Side-chain substitutions in a minibinder against a TNase-like domain

The target was a TNase-like domain-containing protein.

Target sequence: MYEYRATILRVVDGDTVDVDIDLGFGIWQRSERVRIMGIDTPESRTSDEEEKVFGKAAKKRLTELLQEHTILMTEVNKAGEDMKGKFGRILGDFKTDNGTKVTEVLINEGHAVAYFGGAKEDVQKQHMINRERLIAEGIVKL

Starting binder sequence: QEYYDYFDDDDGREGYADRLDEMEDLIRFLEREGSNSPLLQRLRRIRQQVDSARDARELDRALRAYYDFLDEFFYRYYYQQRLQQQ

Structure prediction before any mutation:
Amino acid sequence: MYEYRATILRVVDGDTVDVDIDLGFGIWQRSERVRIMGIDTPESRTSDEEEKVFGKAAKKRLTELLQEHTILMTEVNKAGEDMKGKFGRILGDFKTDNGTKVTEVLINEGHAVAYFGGAKEDVQKQHMINRERLIAEGIVKL
Amino acid sequence: QEYYDYFDDDDGREGYADRLDEMEDLIRFLEREGSNSPLLQRLRRIRQQVDSARDARELDRALRAYYDFLDEFFYRYYYQQRLQQQ
């Protein structure tokens, strides 16, 4: 596991972020797309109007969490460079200066569901539960 | 045109054409690795769904299938290999 300072270029949705990565010594790896590992979030760019509302809420929350100083945590290794070259994506997570992982916050607040690949039937059921929570808490209004 | 607005509402720079280019690049990559793998066949079917989409709903379904394919590919190939090595 490696940690890098990252400059957030844009938050694409609740689980995808574009960054510049500070490799140290004035060397930067620019315009990299990061897929946040271990979570699934509702799609913010969809024709499903209800899902889009929740996807935009997750995206907004991730944007808030990634303000200022953000540390990218990734497993950059020999296979990692090959994987990035194939699809232009880095698999990782982010933490704030106090060490709080954004994946933990998004899951705990009901914006994300834990996901490590495979079928999404149970993930989708948890998203439906999370939707009712977010409405009840006043975070999302339909 | 309305469908593109849904995909571009945040930073306005993720275009439909860019996603098609990415998918075509990945198809060409898998073709160079050789022959009719199940992954290549699945991706070609998704590409066909994109080509045959007639409205925003059909296009959204095809693009969601593409992103689910990417997630499954990355997690299956990368993450499962690491878990099995532990």
């Amino acid at each position: 596991m490696y940690e890098y300072r990252a400059t957030i270029l844009r938050v694409v949705d609740g689980d995808t972020v574009d960054v510049d990565i500070d490799l140290g010594f004035g060397i930067w790896q620019r315009s990299e797309r990061v897929r946040i590992m271990g979570i699934d979030t509702p799609e913010s760019r969809t024709s499903d109007e209800e899902e889009k509302v929740f996807g935009k809420a997750a995206k907004k929350r991730l944007t808030e969490l990634l303000q200022e100083h953000t540390i990218l945590m990734t497993e950059v290794n020999k296979a990692g460079e090959d994987m990035k070259g194939k699809f232009g994506r880095i698999l990782g997570d982010f933490k704030t200066d106090n060490g709080t992982k954004v994946t933990e916050v998004l899951i705990n607040e009901g914006h994300a569901v834990a996901y490590f690949g495979g079928a999404k039937e149970d993930v989708q059921k948890q998203h439906m539960i999370n939707r009712e929570r977010l409405i009840a808490e006043g975070i999302v209004k339909l | 045109q309305e469908y593109y607005d849904y995909f571009d509402d945040d930073d306005g720079r993720e275009g439909y054409a860019d996603r098609l280019d990415e998918m075509e690049d990945l198809i060409r990559f898998l073709e160079r690795e050789g022959s009719n793998s199940p992954l290549l066949q699945r991706l070609r079917r998704i590409r066909q769904q994109v080509d045959s989409a007639r409205d925003a709903r059909e296009l959204d379904r095809a693009l969601r299938a593409y992103y689910d394919f990417l997630d499954e590919f990355f997690y299956r190939y990368y993450y499962q290999q690491r878990l099995q090595q532990q």

All structures and effects on binding described here were computed, and none was tested by experiment.

1. The starting binder served as the first template. Y75N replaced a tyrosine that lay against target Tyr115, Phe116 and Gly117 and hydrogen-bonded to the backbone of Gly38. Under this substitution, the predicted interface became neither stronger nor weaker. Asn75 kept only the Phe116 contact, but the binder shifted and gained others, including a salt bridge from its Asp18 to target Arg33, which may have compensated. The template was unchanged.

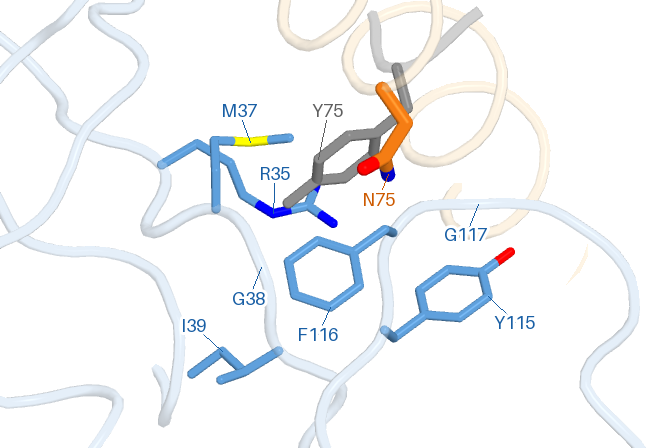
Y75N near target Gly38, Tyr115, Phe116 and Gly117, with the old side chain gray, the new one orange and target residues blue. Dashes in these pictures mark polar contacts in a single prediction; the text counts only contacts that most of the models share.

2. R64M removed a binder arginine that formed a salt bridge with target Glu51. The mutant was predicted to bind about as well as the template and was not retained. Met64 rested on target Thr46, and the repositioned binder lost the bridge from its Asp68 to target Lys120. Gains at target Arg33, Phe87 and Arg89 plausibly balanced the losses.

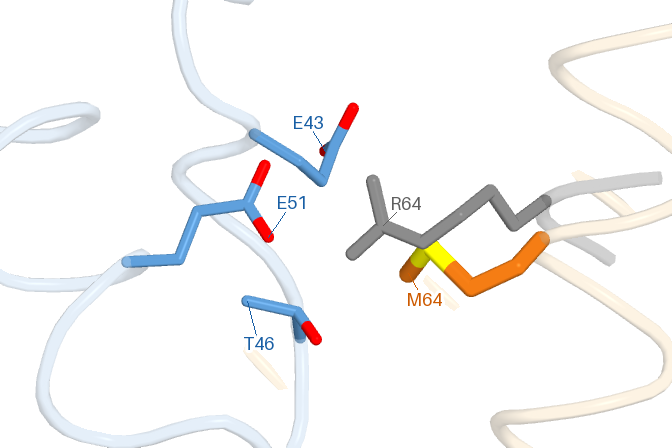
R64M beside target Glu43, Thr46 and Glu51.

3. E14K and Y77F were introduced together. Binder Glu14 had paired with target Arg10, whereas Tyr77 had no stable partner. Upon these substitutions, the complex was expected to form as readily as before. Neither new residue engaged the target, although a shift brought binder Tyr78 onto target Met37. The Arg10 bridge appeared dispensable, and the template stood.

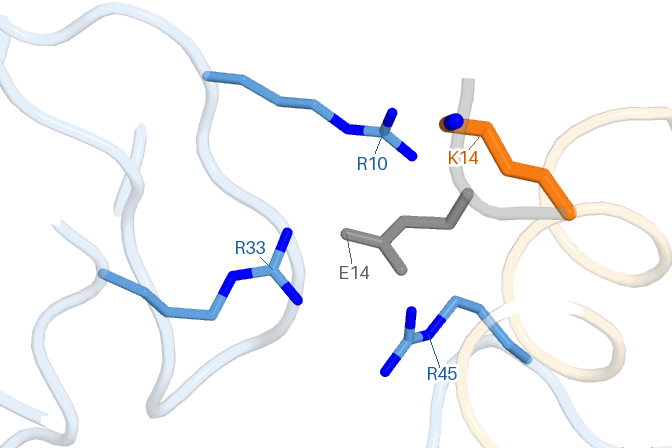
E14K with target Arg10, Arg33 and Arg45.

4. R64A cut the binder's partner for target Glu51 back to a methyl group. The modeled interface became neither stronger nor weaker, and the mutant was set aside. Ala64 made no lasting contact, but the binder moved, pairing its Asp18 and Arg19 with target Arg33 and Glu43, respectively. As with methionine, other interactions seemed able to replace the lost bridge.

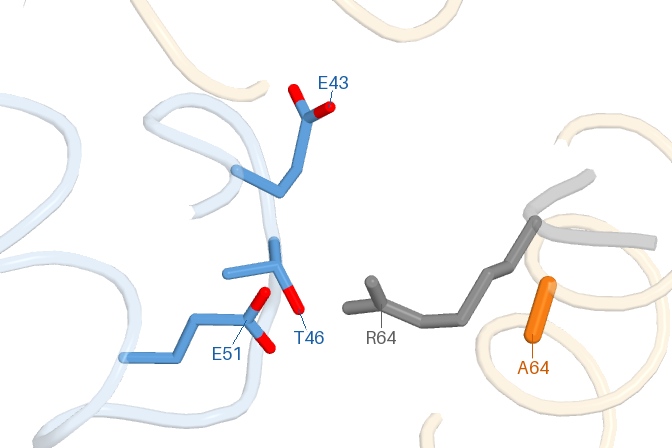
R64A beside target Glu43, Thr46 and Glu51.

5. F29E exchanged a phenylalanine in binder helix 2 that had no persistent contact with the target. This mutant was predicted to bind better and became the template. Glu29 lay against target Lys84, and in the shifted complex binder Asp18 paired with target Arg33, binder Tyr75 bonded to the backbone of target Tyr115, and binder Tyr78 met target Met37. An acid near a lysine is chemically reasonable, but the gain may have come as much from the repositioning.

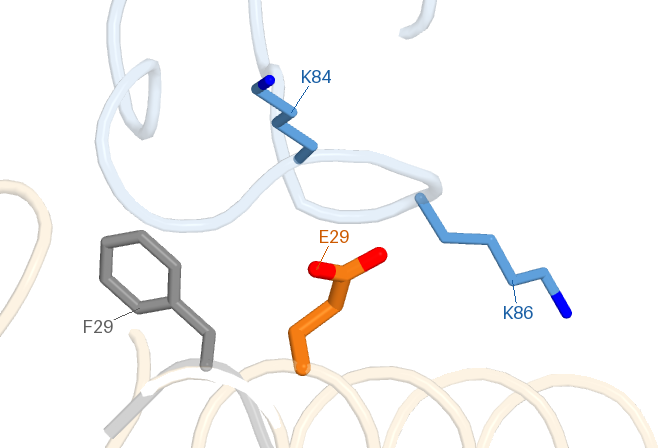
F29E near target Lys84 and Lys86.

6. Y77Q and R82P altered binder helix 4. In the new template, Tyr77 touched target Lys78 and Ala79 and bonded to the Lys78 backbone, while binder Arg82 paired with target Glu75. Upon the double substitution, the complex was predicted to form less readily, and both changes were dropped. Neither new residue held a contact. Proline may also have disturbed the helix, although the two effects could not be separated.

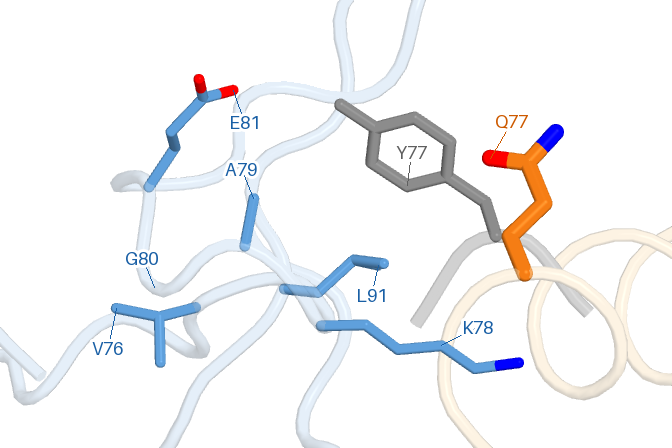
Y77Q among target Val76, Lys78, Ala79 and Leu91.

7. Y16R placed a positive charge in binder helix 2, where the tyrosine had no consistent target partner. Under Y16R, the computed interface became weaker, so tyrosine stayed. Arg16 found no partner either, and the binder shifted, withdrawing its Phe7 from target Thr46 and Ser47. The cost was probably indirect, arising from how the binder sat against this loop.

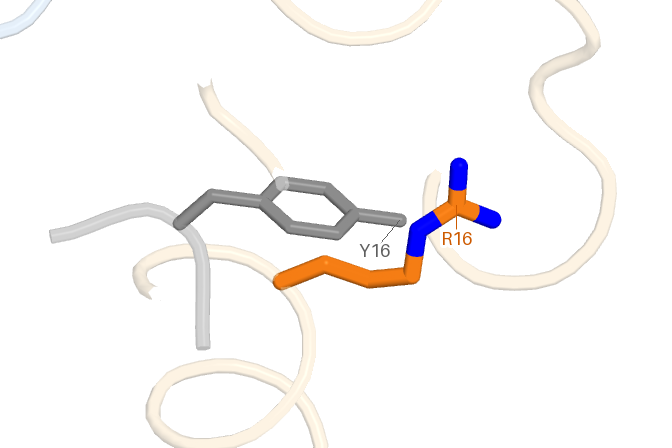
Y16R, with no target residue near enough to be drawn.

8. Y66K replaced a helix 4 tyrosine that only grazed target Phe87. The mutant was predicted to bind worse and was discarded. Lys66 did not engage the target, and a shift again parted binder Phe7 from target Thr46 and Ser47. The aromatic ring may have supported the binder's shape more than the interface itself.

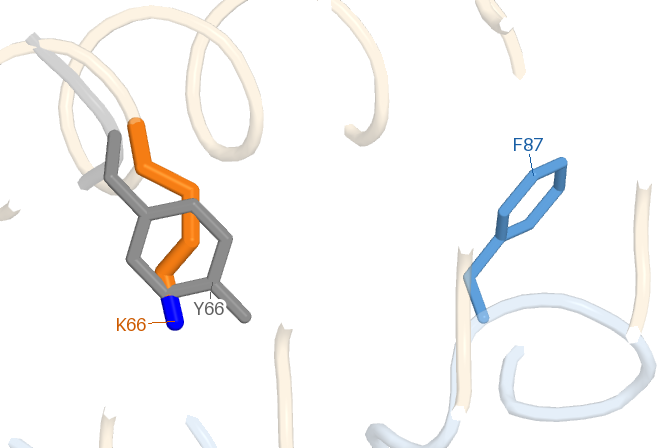
Y66K near target Phe87.

9. Y67K replaced a binder tyrosine that hydrogen-bonded to target Arg45. Upon Y67K, the complex was expected to form more readily, and the substitution joined F29E in the template. Lys67 formed salt bridges with target Asp15 and Glu43. A flexible, positively charged side chain apparently suited this acidic patch well enough to outweigh the nearby like charge of target Arg35.

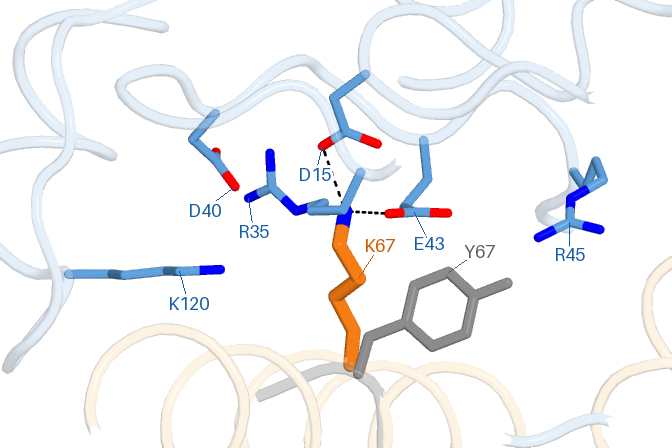
Y67K among target Asp15, Arg35, Asp40, Glu43 and Arg45.

10. G12V and F73Y came as a pair. Binder Gly12 had just brushed target Arg45, and binder Phe73 had rested on target Phe87. Under these substitutions, the predicted interface became stronger, and both entered the template. Val12 nestled against target Arg45, Thr46 and Lys52, Tyr73 preserved the Phe87 contact, and binder Lys67 gained a bridge to target Asp40. The added packing by valine offered a plausible explanation, but neither change was examined alone.

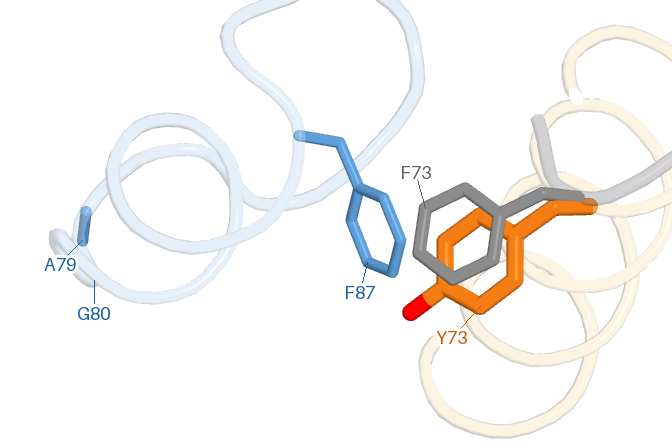
F73Y with target Ala79, Gly80 and Phe87.

11. E72Q neutralized a glutamate in binder helix 4 that had no sustained contact with the target. The mutant was predicted to bind worse and was not kept. Gln72 likewise lacked a partner, and the contacts did not explain the result.

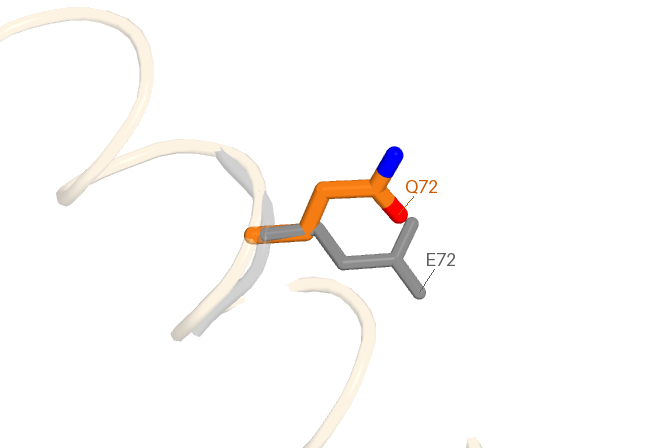
E72Q, with no target residue within drawing distance.

12. F74L removed a binder ring that lay against target Phe87, Arg89 and Leu91. Upon F74L, the complex was predicted to form less readily, so phenylalanine remained. Leu74 kept the Leu91 contact but otherwise touched target Arg35 and Met83. A broad aromatic face probably fitted the target's Phe87 and Arg89 better than a branched aliphatic group could.

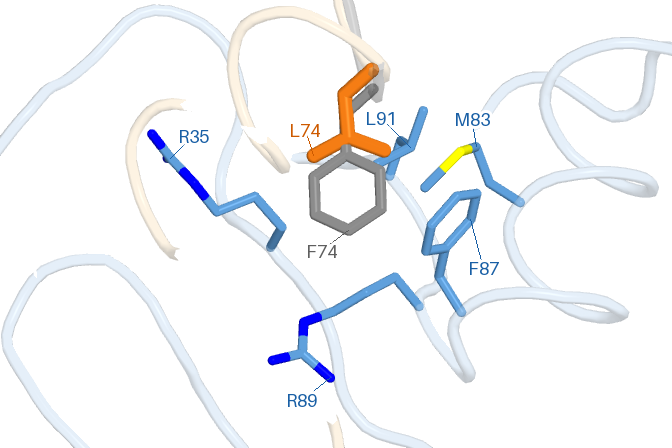
F74L among target Arg35, Met83, Phe87, Arg89 and Leu91.

13. E22R and R64T changed binder residues that formed salt bridges with target Arg89 and Glu51, respectively. Under this pair, the modeled interface became far weaker, and the template was retained. Arg22 lay against the like-charged target Arg33, while Thr64 had no stable partner. Because position 64 had tolerated methionine and alanine, the charge reversal was the likelier cause, though those mutants came from an earlier template and E22R was never isolated.

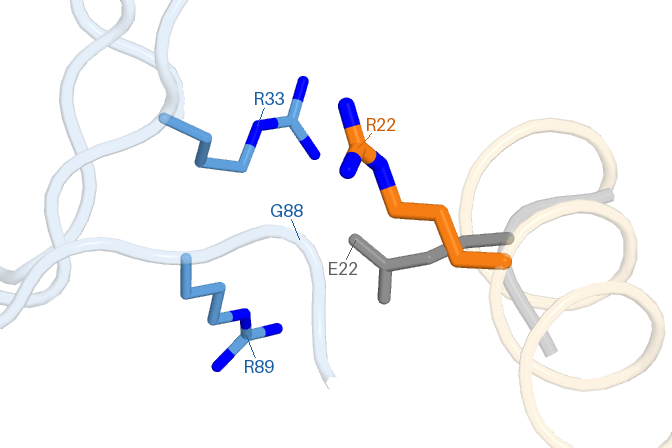
E22R near target Arg33, Gly88 and Arg89.

14. E29R and K67R were made together. Binder Glu29 by then had no regular contact, and binder Lys67 bridged target Asp15 and Asp40. The mutant was expected to bind worse and was set aside. Arg67 reached target Asp13, Asp15, Asp40 and Glu43, while Arg29 skimmed the target segment containing Lys84 and Lys86. Repulsion at position 29 or the greater bulk at 67 could have been responsible; either way, additional salt bridges did not ensure improvement.

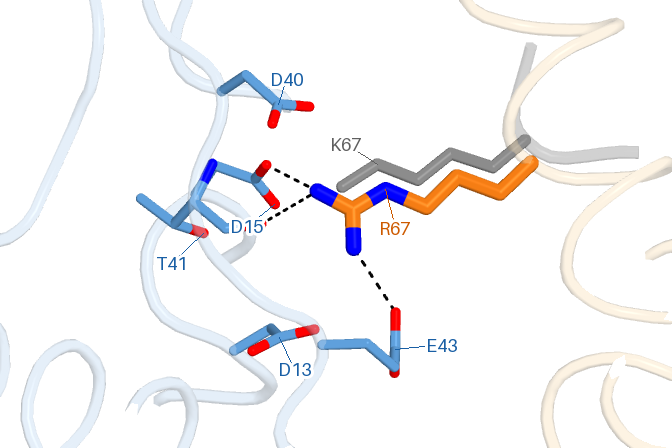
K67R among target Asp13, Asp15, Asp40, Thr41 and Glu43.

15. K67L put a hydrocarbon side chain in place of the binder lysine paired with target Asp15 and Asp40. Upon K67L, the complex was predicted to form far less readily, and lysine was kept. Leu67 merely lay against target Glu43, and the bridges from binder Asp9 and Arg19 to target Lys52 and Glu43 also disappeared. Leucine presumably covered part of the acidic patch without compensating its charge.

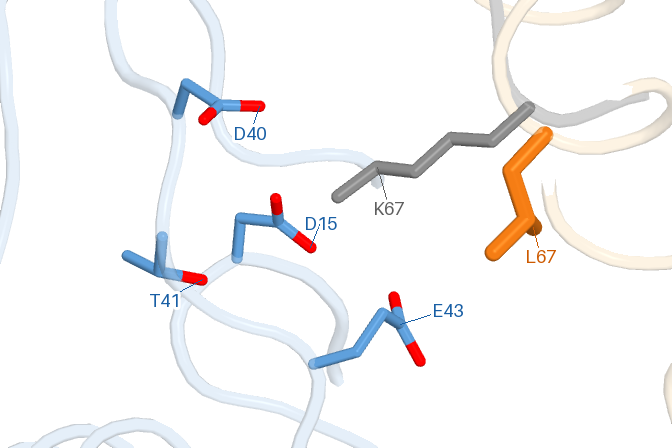
K67L beside target Asp15, Asp40, Thr41 and Glu43.

16. E33Y was combined with D60E. Binder Glu33 had no fixed partner, whereas binder Asp60 hydrogen-bonded to target Thr46 and Ser47, including the Ser47 backbone. Under these substitutions, the computed interface became weaker, and neither was adopted. Tyr33 met target Met83 and Lys84 and bonded to the Met83 backbone, while Glu60 preserved the loop hydrogen bonds. These contacts gave no evident reason for the decline.

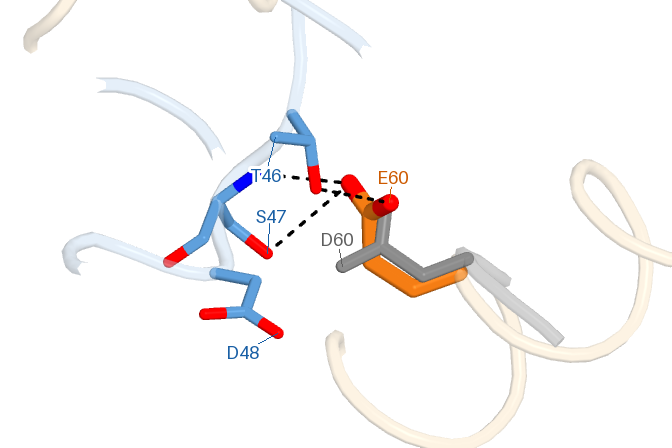
D60E in the double mutant, with target Thr46, Ser47 and Asp48.

17. D60E alone lengthened the binder's partner for target Thr46 and Ser47 by one methylene group. The mutant was predicted to bind far worse and was discarded. Glu60 held Thr46 but lost Ser47, and binder Tyr78 parted from target Glu75 and Val76. Both Glu60 mutants were consistent with a loop that preferred the shorter acid, and the comparison suggested that Tyr33 had softened the penalty.

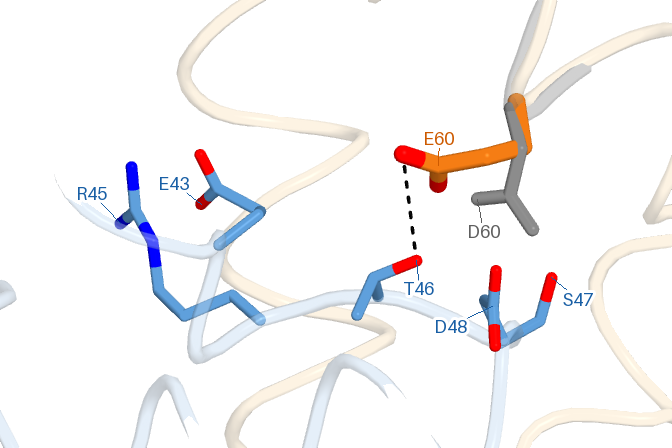
D60E alone, near target Arg45, Thr46, Ser47 and Asp48.

18. Y79W enlarged a binder residue that hydrogen-bonded to the backbone of target Phe116. Upon Y79W, the complex was expected to form about as readily, and the template was left as it was. Trp79 kept that bond and added packing against Phe116. This may have offset the lost links from binder Lys67 to target Asp40 and from binder Tyr78 to target Glu75.

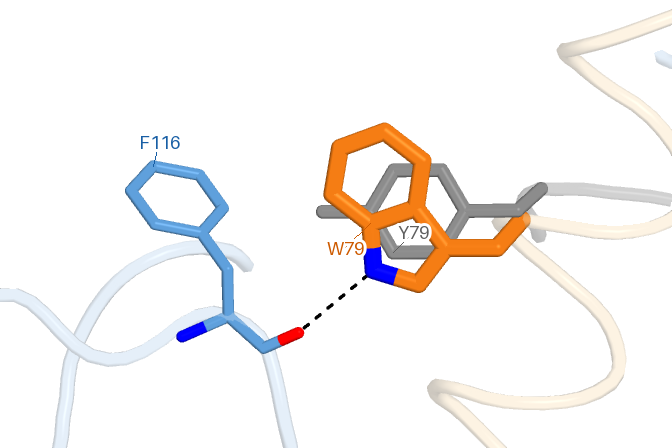
Y79W beside target Phe116.

The best design was mutant 10, which carried G12V, F29E, Y67K and F73Y. It was predicted to bind far better than the starting binder, and its interface was modeled with confidence.

Final binder sequence: QEYYDYFDDDDVREGYADRLDEMEDLIRELEREGSNSPLLQRLRRIRQQVDSARDARELDRALRAYKDFLDEYFYRYYYQQRLQQQ

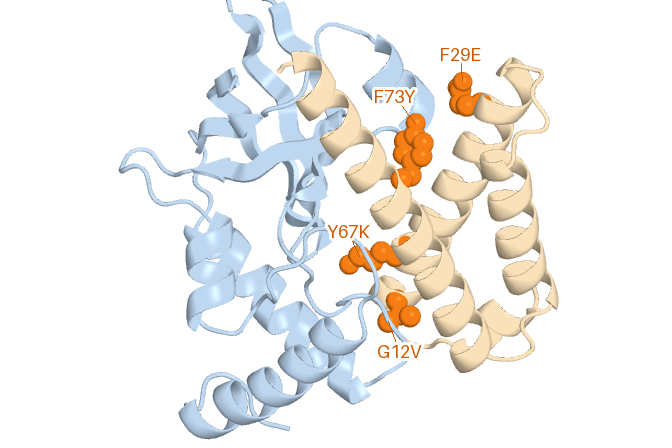
The whole final complex, with the target pale blue, the binder pale orange and the side chains that differ from the start as orange spheres.

The predictions favored a binder that met the target's acidic patch at Asp15, Asp40 and Glu43 with a lysine at position 67, and its Thr46–Ser47 loop with a short aspartate at position 60. They also favored an aromatic ring at binder position 74, against target Phe87, Arg89 and Leu91, and glutamate over phenylalanine at position 29. Binder Val12 and Tyr73 were beneficial as a pair. In the final model, binder Asp18, Glu22, Asp68 and Asp71 supplied acids for the target's arginines and Lys120, while binder Tyr75 and Tyr78 covered the surface around target Met37, although most of these were never varied.

The predictions argued against leucine at binder position 67 or 74, a longer acid at 60 and, less certainly, a positive charge at 22 or the combination of Gln77 and Pro82. They also favored keeping binder Tyr16, Tyr66 and Glu72, whose replacement was costly despite little direct contact at the time. Positions 14, 64, 75 and 79 each tolerated at least one substitution, so a visible contact alone was an unreliable guide to what this target required.